User: How can a small helical binder cover a site that mixes greasy side chains with serines and acids, without stranding polar groups? The target is 1-deoxy-D-xylulose-5-phosphate synthase from the Klebsiella/Raoultella group.

Target: MKAPRDEIGNALIALKQKGYPVVAIDSDLASSTRTDQFQALYPEAFFEMGIAEGSAMSFATGQALEGFMPFYVNFAMFVTGTAWTQLRQACYAKANVKLVGSHPGMDDGPDGASHHALEDLALTRVLPGLTVLTPADAEEIAEAFEQAANITGPVYIRVAREPDAGSR

Starting binder: DEEEFEREIELARELARELKRLSRREDDGDPDMMYVYIRIQRKFGNQIRRAEERGEETPERIAEVFEDILEDAREALQ

This is the structural model for those sequences.
Amino acid sequence: MKAPRDEIGNALIALKQKGYPVVAIDSDLASSTRTDQFQALYPEAFFEMGIAEGSAMSFATGQALEGFMPFYVNFAMFVTGTAWTQLRQACYAKANVKLVGSHPGMDDGPDGASHHALEDLALTRVLPGLTVLTPADAEEIAEAFEQAANITGPVYIRVAREPDAGSR
Amino acid sequence: DEEEFEREIELARELARELKRLSRREDDGDPDMMYVYIRIQRKFGNQIRRAEERGEETPERIAEVFEDILEDAREALQ
């Protein structure tokens, strides 16, 4: 069973091939999220921003305001926590930025991981204008990314680390 | 603090605009512009990583990176 994070790169490639003006922005996680596959095919549309998560969010916002469709891919805790002020700014600007939070609830400690499991959703749901997508498994990733591409405005896509059979 | 982030977003917009212009000159069939664009992009990533290695990934330092890359892009477009 495929991990949902392994489908992020494939979803970005599919959107680029359909003609969306996709830009992928990474923070040292390209191999973990398979955005390295997107980079290999479209190096001109891939930007590495390292651990400067706030500035990566500002860069993505600028790209979106100029007509690109940036996908900033990072761990959820950095997108919704470390870069939260910049995320709020992107939402106020109504920027067409797509934010992909991988490994929601990730922390170095077991107690921290369980405590953080819903923090990204709480933080994103208080931001006006932000659409939140929660694909249930790897098979829904491509659909969620295409749905995000057809929404004008900021979108947060929550991507689980582990395979999940959709326990609903 | 909020004004600082608005300024950084404006720099990011200017950079995105100039990079967009570079990509369109690549579309005109000039393969040298493709190499110029990718070189500027790699310099951008290298400067970000250098700031990170020095523990200097502050909004002020990153804005300087945006400005340096923006100047490179504008020179390439002339």
């Amino acid at each position: 069973m495929k991990a949902p994070r392994d489908e992020i790169g494939n979803a970005l490639i599919a959107l680029k091939q359909k003609g969306y003006p996709v830009v992928a922005i990474d923070s040292d996680l390209a191999s973990s999220t398979r955005t390295d596959q997107f980079q290999a095919l479209y190096p001109e549309a891939f930007f590495e921003m390292g651990i400067a998560e706030g500035s990566a969010m500002s860069f993505a916002t600028g790209q979106a305001l100029e007509g690109f469709m940036p996908f900033y891919v990072n761990f959820a805790m950095f997108v919704t926590g470390t870069a939260w002020t910049q995320l709020r700014q992107a939402c106020y600007a109504k920027a067409n930025v797509k934010l992909v939070g991988s490994h929601p609830g990730m922390d170095d400690g077991p107690d921290g991981a369980s405590h953080h499991a819903l923090e990204d959703l709480a933080l994103t749901r208080v931001l006006p204008g932000l659409t939140v997508l929660t694909p249930a498994d790897a098979e829904e990733i491509a659909e969620a990314f295409e749905q995000a591409a057809n929404i004008t405005g900021p979108v947060y896509i929550r991507v689980a680390r582990e395979p999940d059979a959709g326990s609903r | 603090d909020e004004e600082e982030f608005e300024r950084e977003i404006e720099l990011a917009r200017e950079l995105a605009r100039e990079l967009k212009r570079l990509s369109r000159r690549e579309d005109d069939g000039d393969p040298d512009m493709m190499y110029v664009y990718i070189r500027i992009q790699r310099k951008f990533g290298n400067q970000i990583r250098r700031a990170e290695e020095r523990g200097e990934e502050t909004p002020e330092r990153i804005a300087e990176v945006f400005e340096d890359i923006l100047e490179d892009a504008r020179e390439a477009l002339q």

Reply: It needs nonpolar contact with polar partners alongside. Binder helix 1 crosses target Ser55 to Glu66, helix 2 follows target Pro43 to Ile51, and helix 3 reaches target Ser55 and Phe59. All structures and binding changes here come from computer modelling, not experiments. Every mutation is in the binder, and each mutant is compared with the reference, the best design so far.

User: What about proline in place of Glu2 and valine in place of Phe5? Glu2 grazes target Gln89; Phe5 rests on target Thr85 and Gln86.

Reply: Predicted binding hardly changes, so the reference stays. Pro2 makes no lasting contact and Val5 meets target Gln86 and Gln89, suggesting the ring is dispensable.

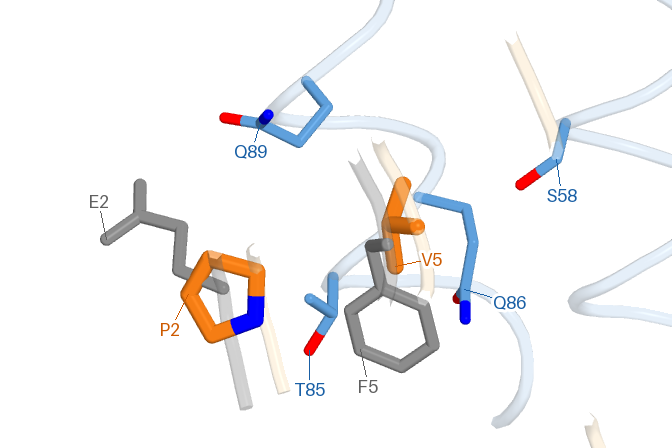
Valine at 5 and proline at 2 near target Gln86 and Gln89, with old side chains gray, new ones orange and target residues blue. These views use one predicted model apiece and draw its polar contacts as dashes; the text follows the consensus of the predictions, so the two can differ.

User: Serine in place of Glu6, and alanine in place of Leu15 and Glu57? The originals brush target Gln89, Phe59, and Ile51 and Ala52, respectively.

Reply: This is predicted to diminish binding sharply. No reliable pose emerges, which such light contacts do not explain.

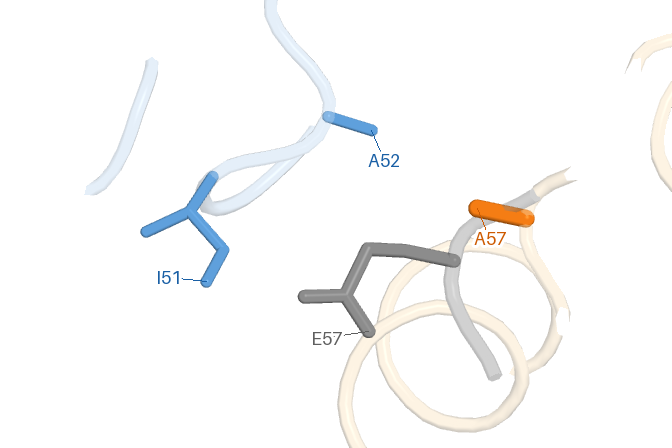
Alanine at 57, with target Ile51 and Ala52.

User: Leucine in place of Phe5, phenylalanine in place of Tyr37, and lysine in place of Gly45? Phe5 touches target Thr85 and Gln86, Tyr37 hydrogen-bonds to target Glu44's backbone, and Gly45 skims target Glu48.

Reply: The mutant is expected to enhance affinity and becomes the reference. Leu5 touches target Gln86, Phe37 stays against target Glu44 without the bond, and Lys45 reaches target Glu48. A positive charge may suit this acidic edge, though no mutation is isolated.

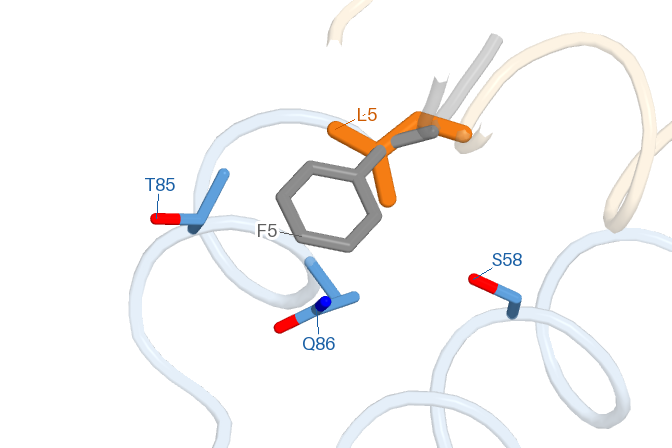
Leucine at 5, with target Thr85 and Gln86.

User: Leucine in place of Ile9, isoleucine in place of Glu26, and valine in place of Ala73? Only Ile9 has steady contacts, with target Ser58 and Thr61.

Reply: Together they are predicted to boost binding, and all carry forward. Leu9 touches target Thr61 and Gln89, while the others stay clear. Leucine may fit better, but some neighboring contacts vanish, leaving the cause uncertain.

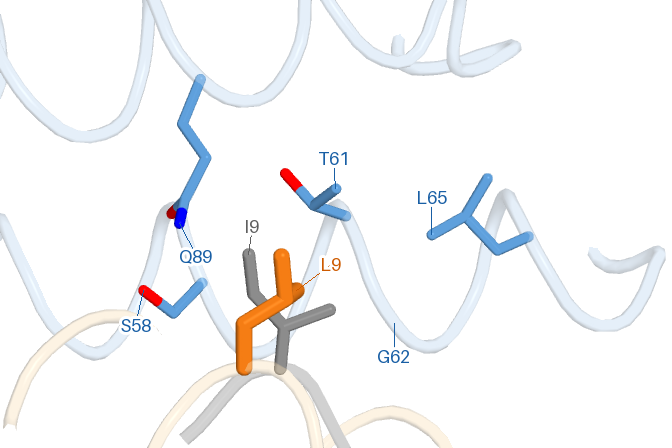
Leucine at 9, with target Ser58, Thr61 and Gln89.

User: Glutamate in place of both Asp27 and Arg50, neither of which steadily touches the target?

Reply: Affinity is expected to be enhanced, making this the reference. Neither gains a steady partner, so contacts offer no explanation.

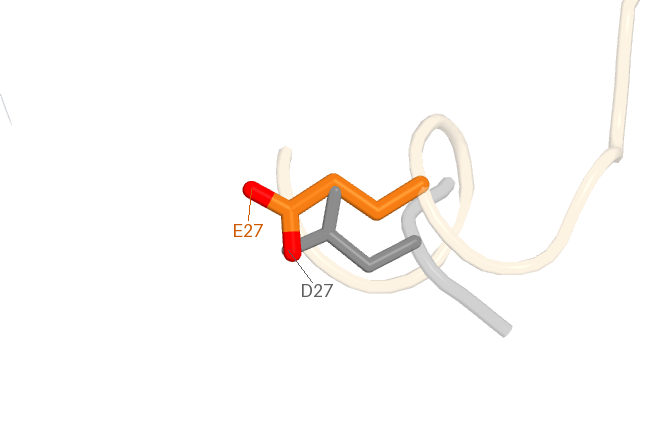
Glutamate at 27, with no target residue near enough to draw.

User: Serine in place of Glu8 and valine in place of Phe66? Glu8 hydrogen-bonds to target Ser55 and Ser58; Phe66 lies against target Met49 and Phe59.

Reply: The pair is expected to reduce affinity greatly. The pose becomes uncertain, perhaps because shorter side chains cannot reach those partners.

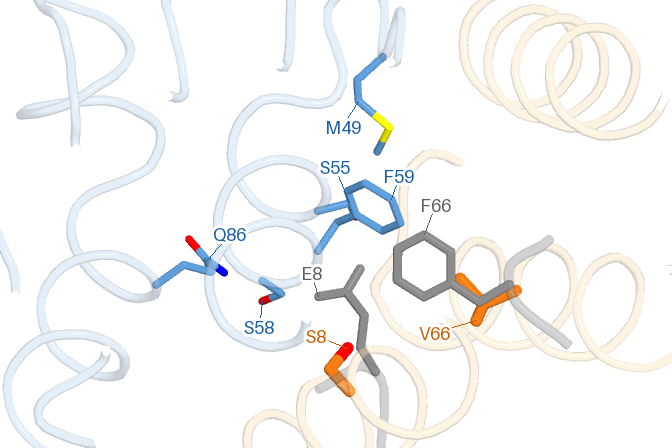
Serine at 8 and valine at 66, with target Met49, Ser55, Ser58 and Phe59.

User: Methionine in place of both Ile38 and Phe44? Ile38 touches target Pro43; Phe44 nestles among target Phe47, Met49 and Phe59.

Reply: Binding is predicted to diminish steeply. Met38 loses its contact and Met44 loses target Phe47. Flexible chains may cover this patch less well.

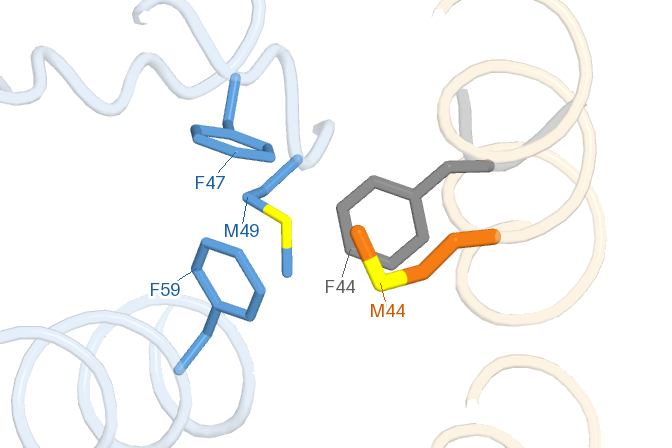
Methionine at 44, with target Phe47, Met49 and Phe59.

User: Tyrosine in place of Glu52 and arginine in place of Thr58? Glu52 touches target Gly50, bonds to target Ile51's backbone and sits near the like-charged target Asp28. Thr58 grazes target Ser55.

Reply: A large reduction in affinity is expected. Tyr52 keeps only target Ile51, Arg58 has no steady partner, and helix 1 loses contacts. Added bulk may unseat the binder.

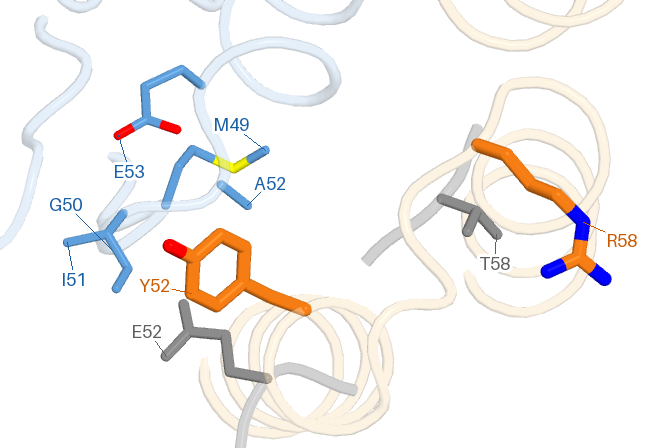
Tyrosine at 52 and arginine at 58, with target Gly50, Ile51 and Ala52.

User: Lysine in place of Tyr35, which has no steady contact, and arginine in place of Ile62, which touches target Ser55?

Reply: This is predicted to diminish binding. Lys35 stays clear; Arg62 meets target Gly54 and Ser55, while binder Glu8 loses that serine. Arginine may crowd the spot.

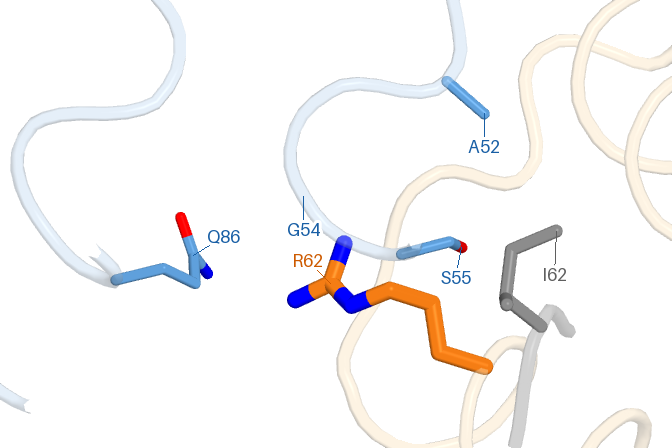
Arginine at 62, with target Gly54 and Ser55.

User: Asparagine in place of Glu6, and methionine in place of Leu19 and Glu52? The originals brush target Gln89, touch target Phe47 and bond to target Ile51, respectively.

Reply: Expected affinity is much reduced. Asn6 and Met19 keep their partners, and Met52 touches target Ile51 and Ala52 without the bond. Contacts alone leave the loss unexplained.

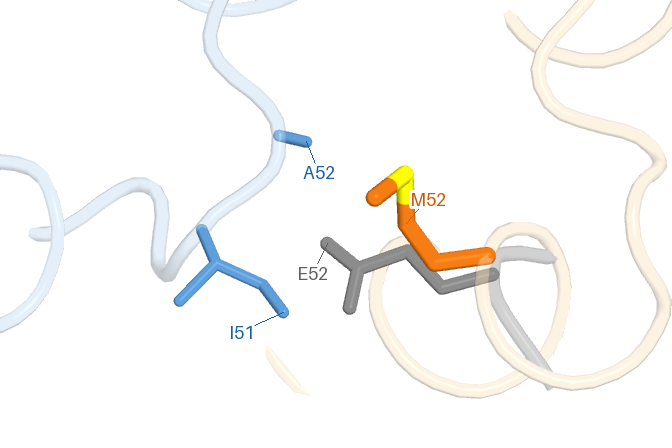
Methionine at 52 by target Ile51 and Ala52, with the old binder overlaid on the new pose.

User: Isoleucine in place of Glu8, glycine in place of Ala16, and glutamate in place of Ile38? Glu8 bonds to target Ser55 and Ser58, Ala16 touches target Gln63 and Glu66, and Ile38 touches target Pro43.

Reply: The combination is expected to reduce affinity. Each replacement only skims the target. Isoleucine cannot make glutamate's hydrogen bonds, and glycine may loosen the helix.

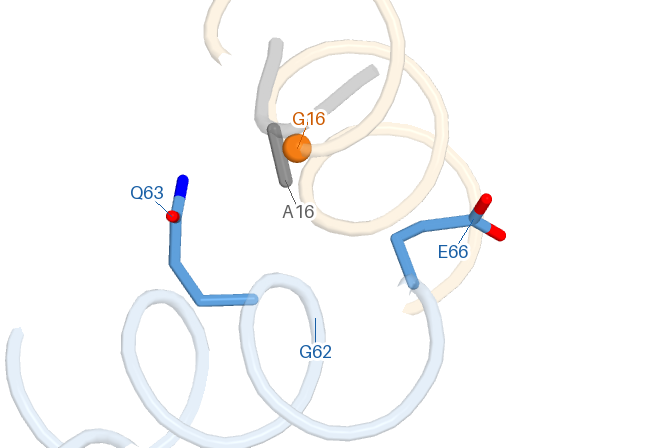
Glycine at 16, with target Gln63 and Glu66.

User: Arginine in place of Glu8, glutamate in place of Arg49, and lysine in place of Glu57? Glu8 bonds to those serines, Arg49 forms a salt bridge with target Asp28, and Glu57 touches target Ala52.

Reply: These reversals are predicted to diminish binding severely. The binder shifts: Arg8 grazes target Glu66, Glu49 meets target Gln89, and Lys57 meets target Leu65. The original charges probably help position it.

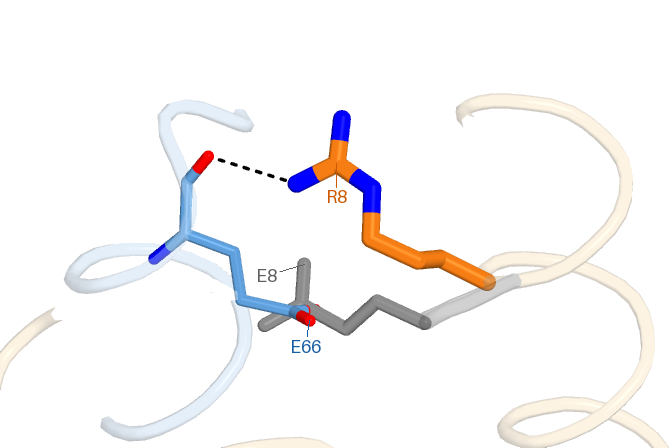
Arginine at 8 by target Glu66, with the old binder overlaid on the new pose.

User: Leucine in place of Ile48, which touches target Met49, and valine in place of Glu52, bonded to target Ile51 near target Asp28?

Reply: Predicted binding gets a boost, and this becomes the reference. Leu48 spans target Met49, Ala52 and Ser55; Val52 covers target Ile51 and Ala52. Compact nonpolar contact may outweigh binder Glu8's lost bond to target Ser55. Removing repulsion seems insufficient alone, since the tyrosine and methionine mutants also remove that charge.

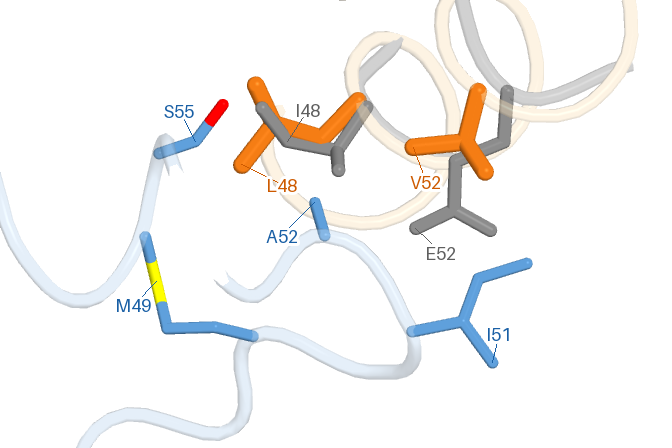
Valine at 52 and leucine at 48 by target Met49, Ile51, Ala52 and Ser55, with the old binder overlaid on the new pose.

User: Arginine in place of Lys20, glycine in place of Val52, and tryptophan in place of Glu57? Lys20 touches target Phe68, Val52 covers target Ile51 and Ala52, and Glu57 now hydrogen-bonds to target Ser55.

Reply: Affinity is expected to be greatly reduced. Arg20 adds a bond to target Glu66's backbone, but Gly52 loses contact, and Trp57 meets target Ile51 and Ala52 without bonding to the serine. Either loss could matter.

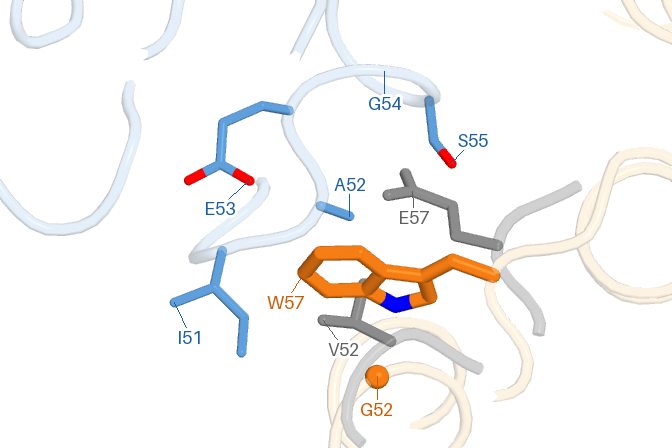
Tryptophan at 57 and glycine at 52, with target Ile51, Ala52 and Ser55.

User: Glutamate in place of Tyr35, glutamine in place of Ile62, and alanine in place of Leu70? Only Ile62 has a steady partner, target Ser55.

Reply: Binding is predicted to hold level, so the reference stands. Gln62 hydrogen-bonds to that serine and the others stay clear. Glutamine apparently fits more easily than arginine.

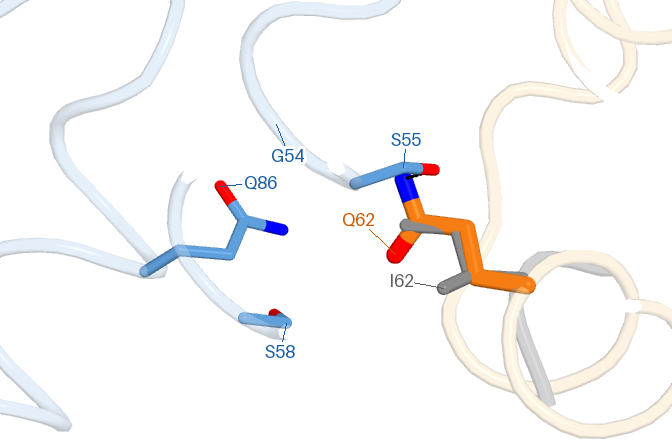
Glutamine at 62, with target Gly54 and Ser55.

User: Methionine in place of Gln41 and lysine in place of Gln47? Gln41 bonds to target Phe46's backbone and touches target Phe47; binder Gln47 has no steady contact.

Reply: Expected affinity is essentially unchanged, and neither is kept. Lys47 stays clear, and Met41 retains target Phe47 without the bond, which therefore seems dispensable.

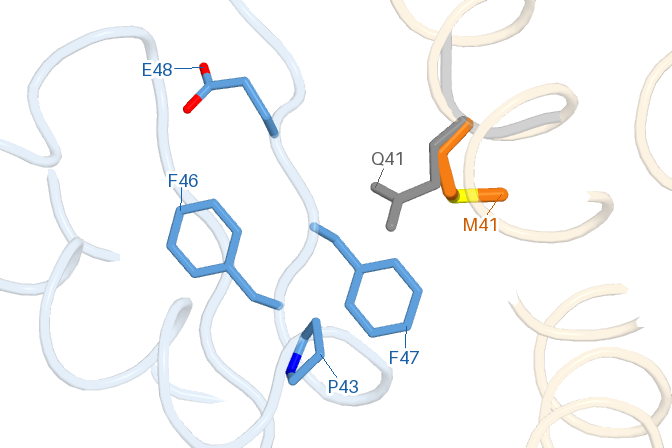
Methionine at 41, with target Phe46 and Phe47.

User: Histidine in place of Phe37, threonine in place of Gln41, and tryptophan in place of Glu57? Phe37 touches target Glu44 and Phe47, Gln41 bonds to target Phe46, and Glu57 to target Ser55.

Reply: The mutant is predicted to diminish binding drastically. His37 adds a bond to target Pro43's backbone, Thr41 keeps only target Phe47, and Trp57 touches target Ala52 and Glu53. The missing serine bonds are again suspect.

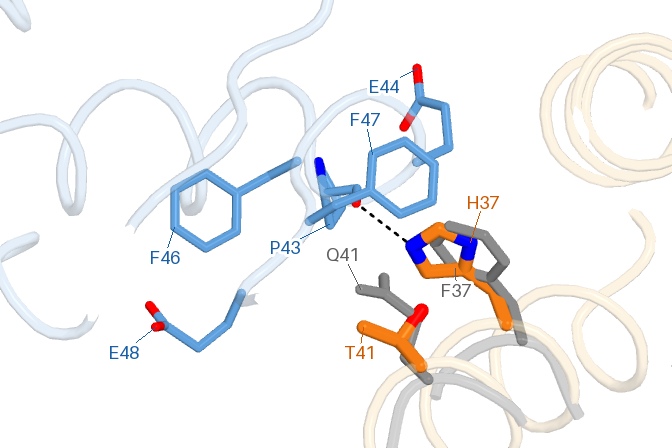
Histidine at 37 and threonine at 41, with target Pro43, Glu44, Phe46 and Phe47.

User: Glutamate in place of Ala12, and phenylalanine in place of Leu48 and Glu57? Ala12 skims target Ser58, Phe59 and Gly62; Leu48 spans target Met49, Ala52 and Ser55; Glu57 bonds to that serine.

Reply: A steep reduction in affinity is expected, with no dependable pose. Larger side chains may not fit these spaces.

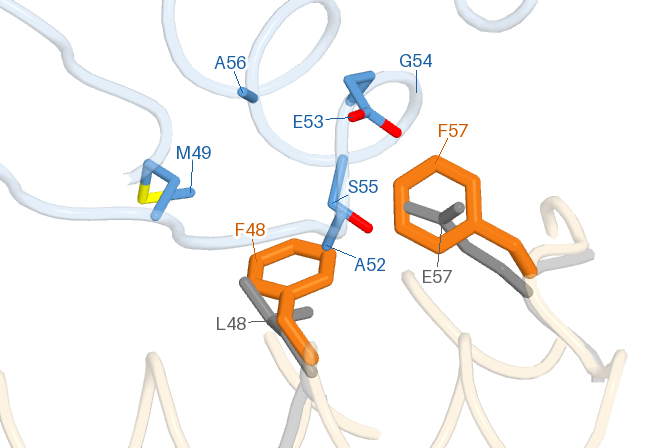
Phenylalanine at 57 and 48 by target Met49, Ala52 and Ser55, with the mutant overlaid on the earlier pose.

User: Which design is best overall?

Reply: The reference that gains Leu48 and Val52, also carrying Leu5, Leu9, Ile26, Glu27, Phe37, Lys45, Glu50 and Val73. It is expected to enhance affinity greatly over the start, with a confidently modelled interface.

Final binder: DEEELERELELARELARELKRLSRRIEDGDPDMMYVFIRIQRKFKNQLREAVERGEETPERIAEVFEDILEDVREALQ

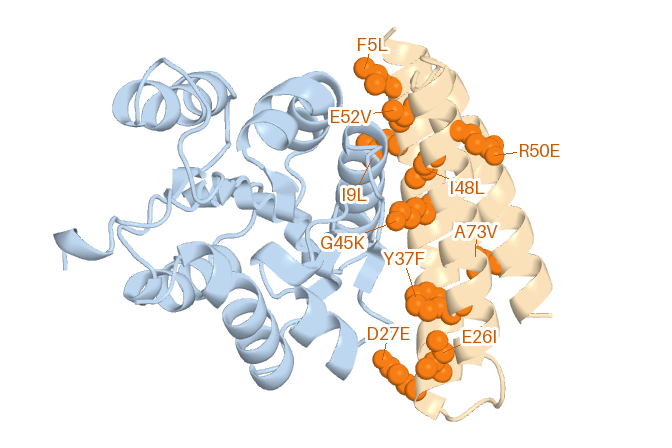
The final complex, with target pale blue, binder pale orange and changed side chains as orange spheres.

User: What does this target want from a binder?

Reply: The predictions favor nonpolar cover for target Phe47, Met49 and Phe59, from binder Leu15, Leu19, Phe37, Phe44, Leu48 and Phe66, plus compact Val52 against target Ile51 and Ala52. Binder Glu8 and Glu57 hydrogen-bond to target Ser58 and Ser55, and every mutant replacing either fares worse. Positive side chains meet the acids: binder Arg13 and Arg17 pair with target Glu66, and binder Lys45 with target Asp28.

Because mutations come in groups, individual credit is tentative. Still, the predictions disfavor reversing interface charges, replacing binder Phe44 or Phe66, glycine at 16 or 52, and extra bulk at 12, 48, 52 or 62.